# Designing a minibinder for an Alkalibacillus response regulatory domain-containing protein

Target sequence: MGKLKAVVIDDESGVSLLMKELLTQDGFEVFTFANAIEAFKVVENEHIDIFFVDYLLPGMRGDHFIQEIREQGHKSPVILMTGLSKMQVKESSESTYQDVLEKPFSIKDVMDLIEQHVRKPQHHNV

Starting binder, 86 residues: NEEEEIEELEEEIEEEYEQRQKIMRALREKLEEMIEKFEKDDGKNNEELEKEVEEFAKSLPDAAIFFIAVMIKLRSELADLKREAQ

All structures and outcomes here are computed predictions, not measurements.

## Variant 1: Q19S, A26L, L60I

The starting binder is the current lead. Its Q19 rests against target I107, A26 grazes target E21 and Q25, and L60 grazes target L17. Do Q19S, A26L and L60I together tend to improve or spoil binding?

Prediction: They spoil it badly, and no reliable bound arrangement emerges. The short serine may fall short of target I107, or the leucine may crowd the interface edge, but the three effects cannot be separated.

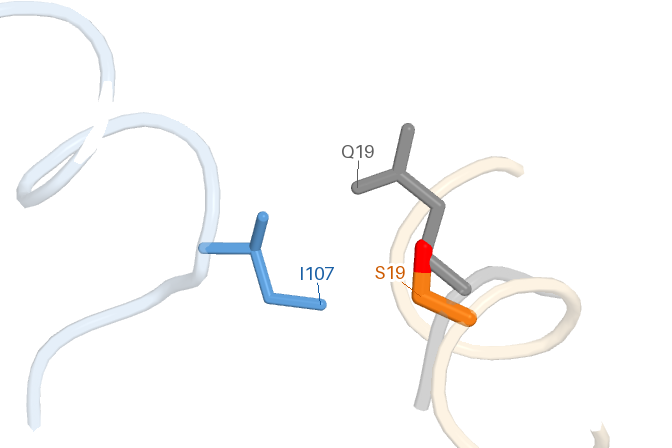
Binder mutation Q19S beside target I107, with the old side chain gray, the new one orange and target residues blue. Dashes in these pictures mark polar contacts in a single prediction; the description keeps to bonds found in a majority of the models.

## Variant 2: E2L, S59A, D62E

Binder E2 has no lasting target contact. On the binder's second helix, S59 touches and hydrogen-bonds to target S13, while D62 only brushes target S13 and G14. Are E2L, S59A and D62E likely to hurt the interaction?

Prediction: No, they should help, and this variant becomes the current lead. A59 gives up the hydrogen bond but touches both target S13 and L17. E62, one carbon longer than aspartate, hydrogen-bonds to target S13 and the G14 backbone. L2 stays out of contact, so the gain probably comes from 59, 62 or both.

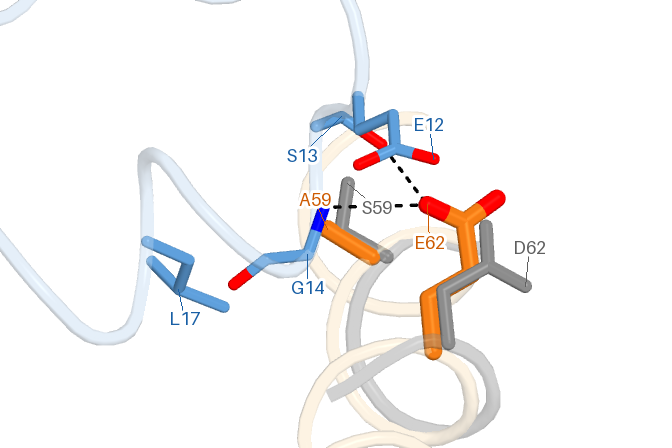
Binder mutations S59A and D62E with target E12, S13, G14 and L17.

## Variant 3: A59M

Binder A59 sits against target S13 and L17. Does the binder hold the target better with A59M?

Prediction: No, worse. Methionine touches the same two residues, so the contacts do not explain the loss. A long, flexible side chain may fit awkwardly where a methyl group suffices.

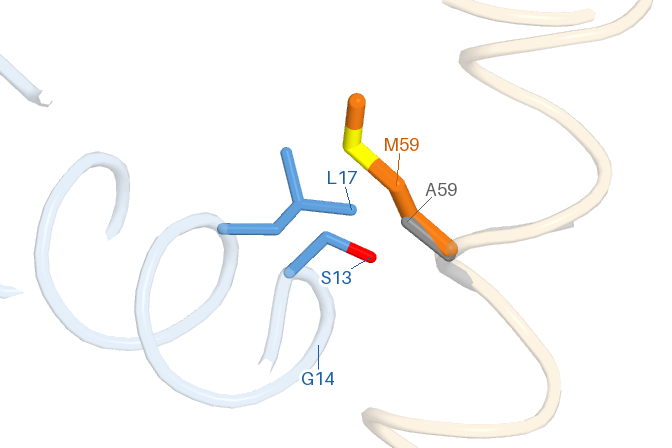
Binder mutation A59M with target S13, G14 and L17.

## Variant 4: V70I

Binder V70 lies against the target loop of P104, F105 and S106. Does V70I damage the interface?

Prediction: No, binding likely holds. Isoleucine meets the same three residues, and its extra carbon apparently adds little. The current lead keeps valine.

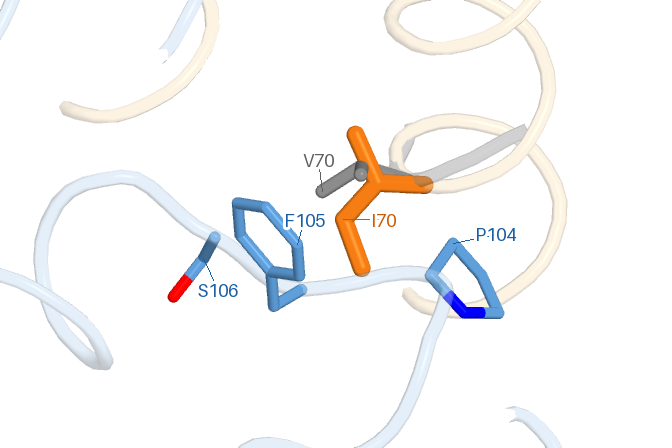
Binder mutation V70I with target P104, F105 and S106.

## Variant 5: E12L, I23N, A59D

On the binder's first helix, E12 touches target K108, and I23 nestles among target E21, L22 and I107. Binder A59 meets target S13 and L17. With E12L, I23N and A59D, would you call the binder stronger or weaker?

Prediction: Much weaker, with no dependable model of the complex. Asparagine and aspartate put polar groups where nonpolar side chains met the target. Stripping water from them could be costly, though no single mutation can be blamed.

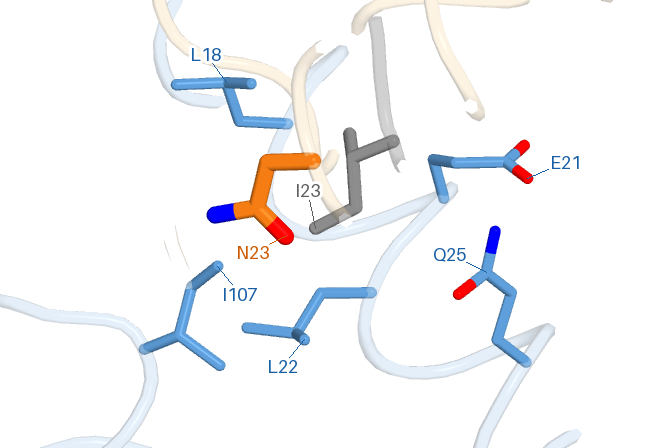
Binder mutation I23N, overlaid on the current lead's pose, with target L18, E21, L22, Q25 and I107.

## Variant 6: A63S

Binder A63 fits against G14 and L18 on a target helix. Would swapping the current lead for the A63S variant improve our hit?

Prediction: No, it is a major setback, and the binder has no convincing placement on the target. One added hydroxyl is enough, probably because it lands on a nonpolar surface without a good hydrogen-bond partner.

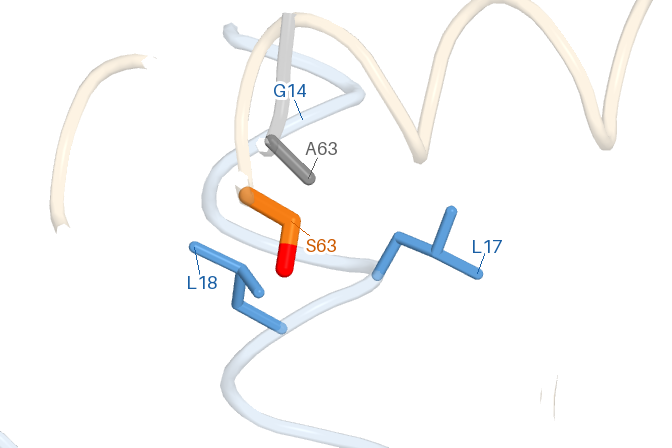
Binder mutation A63S, overlaid on the current lead's pose, with target G14, L17 and L18.

## Variant 7: E36R

Binder E36, on the first helix, makes no persistent contact with the target. Does E36R tend to improve or spoil binding?

Prediction: It seems to do neither. Arginine also stays clear of the target, which probably makes the charge reversal harmless. Binder Q19 loses its contact with target I107 at no evident cost. The current lead stands.

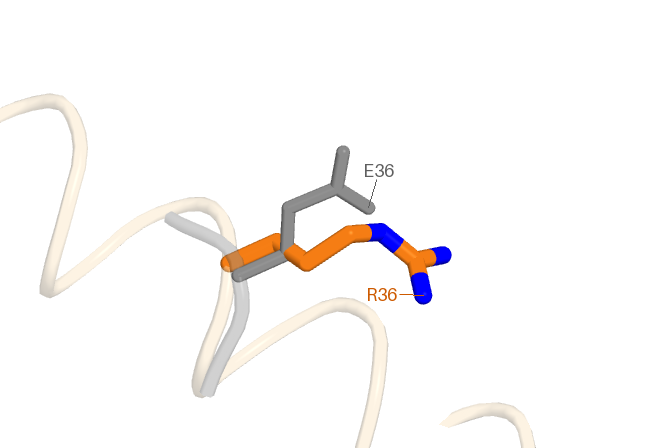
Binder mutation E36R, with no target residue near enough to draw.

## Variant 8: E12L, L27F, F66I

Binder E12 touches target K108, L27 lies against target L17 and E21, and F66 spans target V15, L18, P104 and F105. Are E12L, L27F and F66I likely to hurt the interaction?

Prediction: Yes, they likely do. L12 keeps target K108 and F27 adds target L18, but I66 no longer reaches P104 or F105. Binder K73 also loses its hydrogen bond to the target P104 backbone, and E62 replaces A63 against target G14. A looser grip on the loop without the aromatic ring is a plausible cause, though F66I is not tested alone.

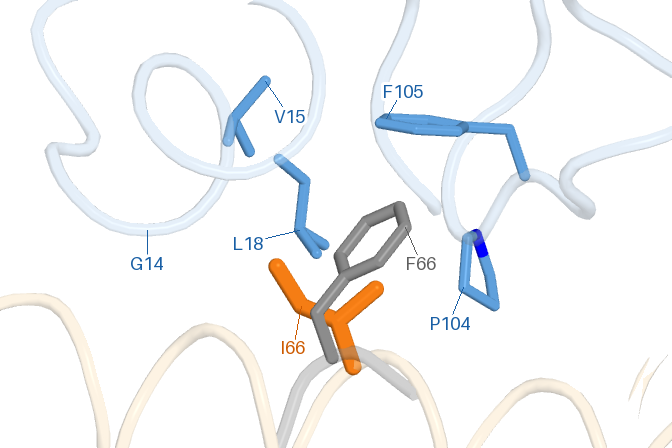
Binder mutation F66I with target G14, V15, L18, P104 and F105.

## Variant 9: E12R, E16M, F67L

Binder E12 touches target K108. Binder E16 lies against target S106 and I107 and hydrogen-bonds to the I107 backbone, while F67 meets target L18 and I107. Is binding better with E12R, E16M and F67L?

Prediction: No, about the same. R12 trades its contact for a salt bridge with target D109. M16 keeps only target S106, and L67 only target L18. The new charge pair may offset the losses at I107. None of these mutations is kept.

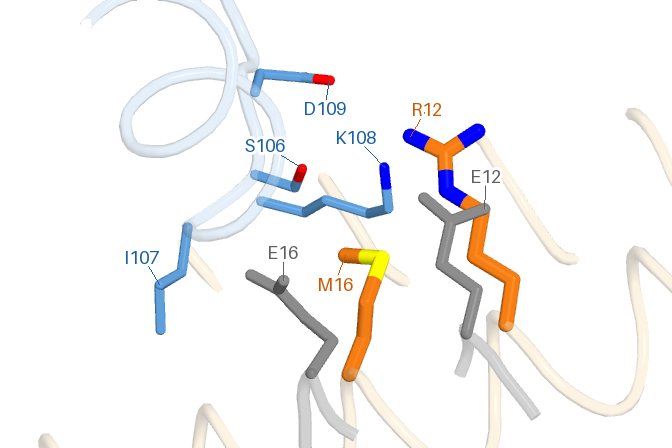
Binder mutations E16M and E12R with target S106, I107, K108 and D109.

## Variant 10: E62N

Binder E62 hydrogen-bonds to target S13 and the G14 backbone. Does E62N damage the interface?

Prediction: No, binding likely holds. The shorter, neutral asparagine keeps only the bond to S13, suggesting that both the charge and the second bond are dispensable. The current lead retains E62.

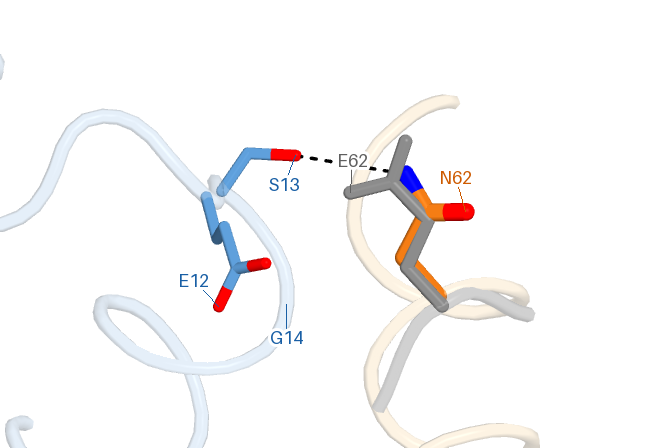
Binder mutation E62N with target E12, S13 and G14.

## Variant 11: A26I, L60V, A63Q

In the current lead, A26 touches target E21, L60 skims target L17, and A63 sits against target G14 and L18. Would A26I, L60V and A63Q make a stronger or weaker binder?

Prediction: Far weaker. I26 still touches target E21, but V60 loses contact and Q63 keeps only target G14. Binder L27 also parts from target E21, and E62 loses its bond to target S13. Given the A63S result, the polar glutamine is the main suspect, although its companions may contribute.

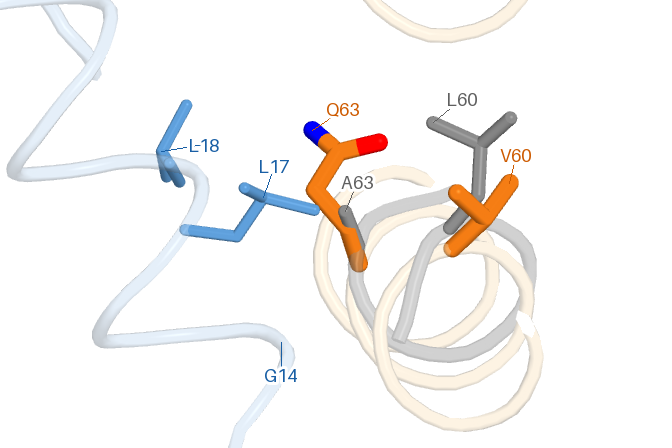
Binder mutations A63Q and L60V with target G14, L17 and L18.

## Variant 12: A63V

Binder A63 presents a single methyl group to target G14 and L18. Would swapping the current lead for the A63V variant improve our hit?

Prediction: Yes, it is an improvement and becomes the current lead. Valine keeps both contacts and adds target L17. Binder I23 now reaches target L18, and E62 settles against target G14. Glycine has no side chain, so it probably leaves a hollow that valine fills without the polarity of serine or glutamine.

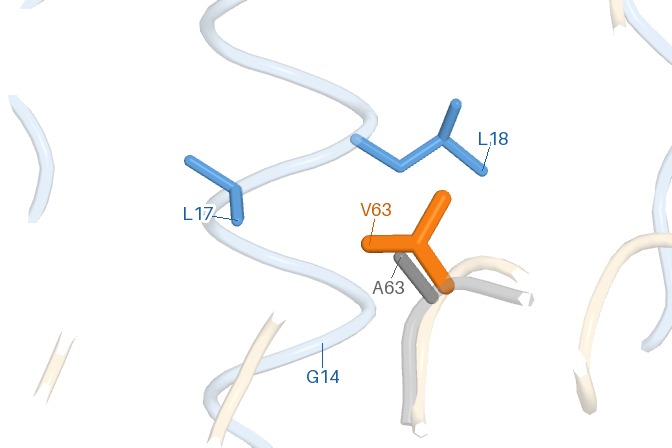
Binder mutation A63V with target G14, L17 and L18.

## Variant 13: E16K

Binder E16 rests on target S106 and I107 and hydrogen-bonds to the I107 backbone. Does E16K tend to improve or spoil binding?

Prediction: It spoils it severely, leaving no trustworthy bound structure. Lysine cannot accept a backbone hydrogen bond, but neither can methionine, which is tolerated in variant 9. The positive charge is therefore the likelier problem, close to target K108 and to the start of a helix, where backbone NH groups are exposed.

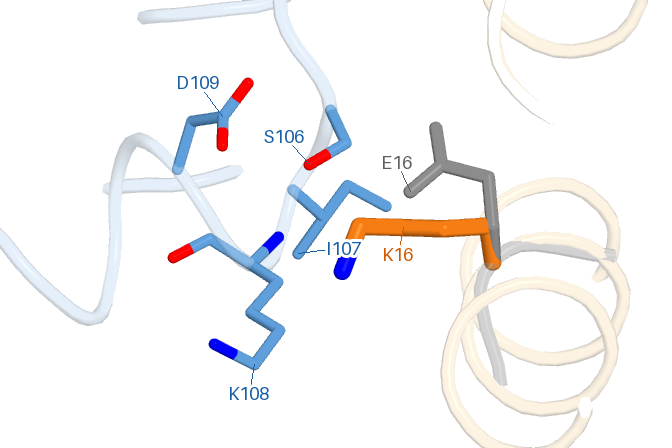
Binder mutation E16K, overlaid on the current lead's pose, with target S106, I107, K108 and D109.

## Variant 14: L27K, V63L, K73F

Binder L27 lies against target L17 and E21, and V63 against target G14, L17 and L18. Binder K73 touches target P104 and hydrogen-bonds to its backbone. Are L27K, V63L and K73F likely to hurt the interaction?

Prediction: Yes, greatly, and the binder's position becomes uncertain. Lysine brings charge next to target L17, leucine may overfill the space at G14, and phenylalanine cannot make the bond to P104. Any of these could be responsible.

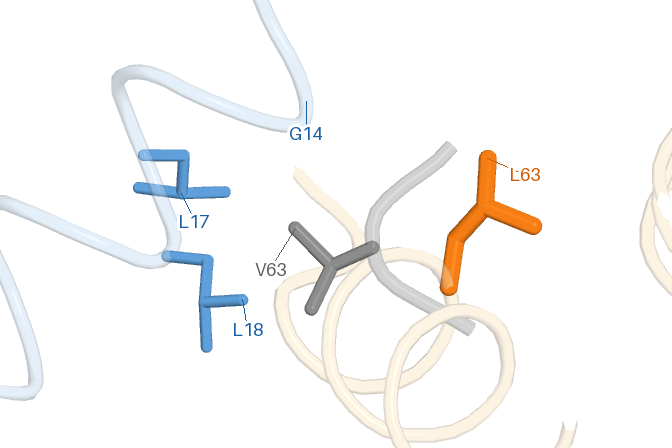
Binder mutation V63L with target G14, L17 and L18.

## Variant 15: K30R, A59E, F66Y

Binder K30 forms a salt bridge with target E21, A59 touches target S13 and L17, and F66 covers target V15, L18, P104 and F105. Is binding better with K30R, A59E and F66Y?

Prediction: No, much worse. R30 preserves the salt bridge, and Y66 keeps its neighbors while adding a hydrogen bond to the target F105 backbone. E59 loses target L17. A large, charged residue at 59 is a likely culprit, in keeping with A59M, but burying the tyrosine hydroxyl could also carry a cost.

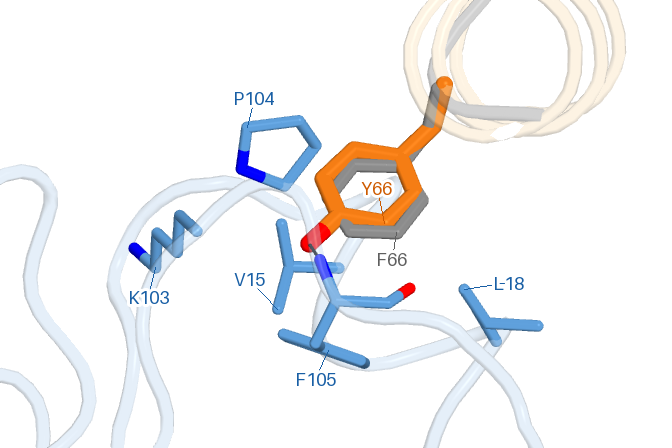
Binder mutation F66Y with target V15, L18, K103, P104 and F105.

## Variant 16: E16Q, R20A, R28K

Binder E16 touches target S106 and I107 and bonds to the I107 backbone. Binder R20 grazes target I107, and R28 has no lasting contact. Do E16Q, R20A and R28K damage the interface?

Prediction: No, binding likely benefits, and this variant becomes the current lead. Q16 keeps the same contacts and hydrogen bond, A20 still grazes target I107, and K28 stays clear. These contacts do not explain the gain. Removing charge or bulk near I107 may help, but no mutation earns the credit alone.

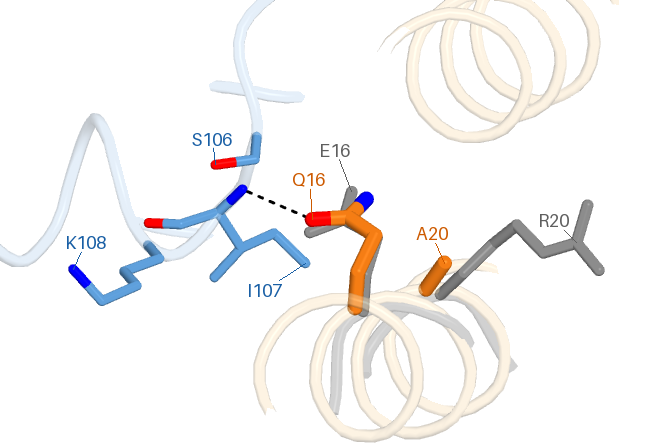
Binder mutations E16Q and R20A with target S106, I107 and K108.

## The final design

The best design is variant 16, carrying E2L, E16Q, R20A, R28K, S59A, D62E and A63V. It is predicted to bind far better than the starting binder, with a confidently modelled interface.

Final sequence: NLEEEIEELEEEIEEQYEQAQKIMRALKEKLEEMIEKFEKDDGKNNEELEKEVEEFAKALPEVAIFFIAVMIKLRSELADLKREAQ

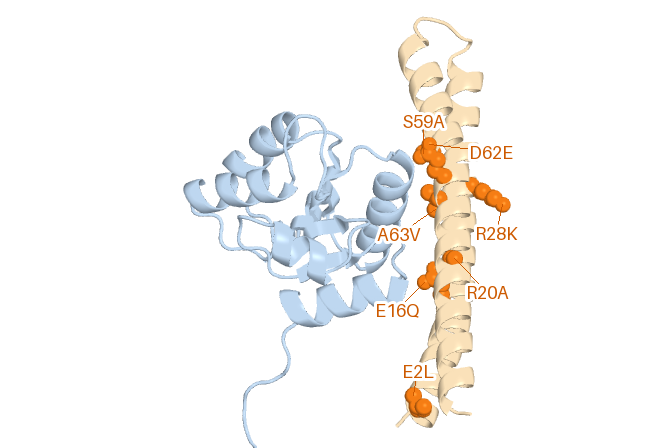
The final complex, with the target pale blue, the binder pale orange and side chains that differ from the start as orange spheres.

## What this target wants from a binder

The predictions favor close nonpolar packing on the target helix bearing G14, L17 and L18. Binder position 63 gives the clearest lesson: valine beats alanine, serine is very damaging, and variants containing glutamine or leucine fare badly. Position 59 does best small and uncharged. Binder I23, L27, F56 and F67 complete this surface, though none is tested alone.

At the target's P104–S106 loop, the favored designs keep phenylalanine at 66, valine or isoleucine at 70, and the backbone hydrogen bond from K73.

At the edges, the predictions favor hydrogen-bonding side chains: glutamate or asparagine at 62 for target S13, and glutamine or glutamate at 16 for the target I107 backbone. The substitutions to avoid are lysine at 16, polar groups at 63, and long or acidic side chains at 59.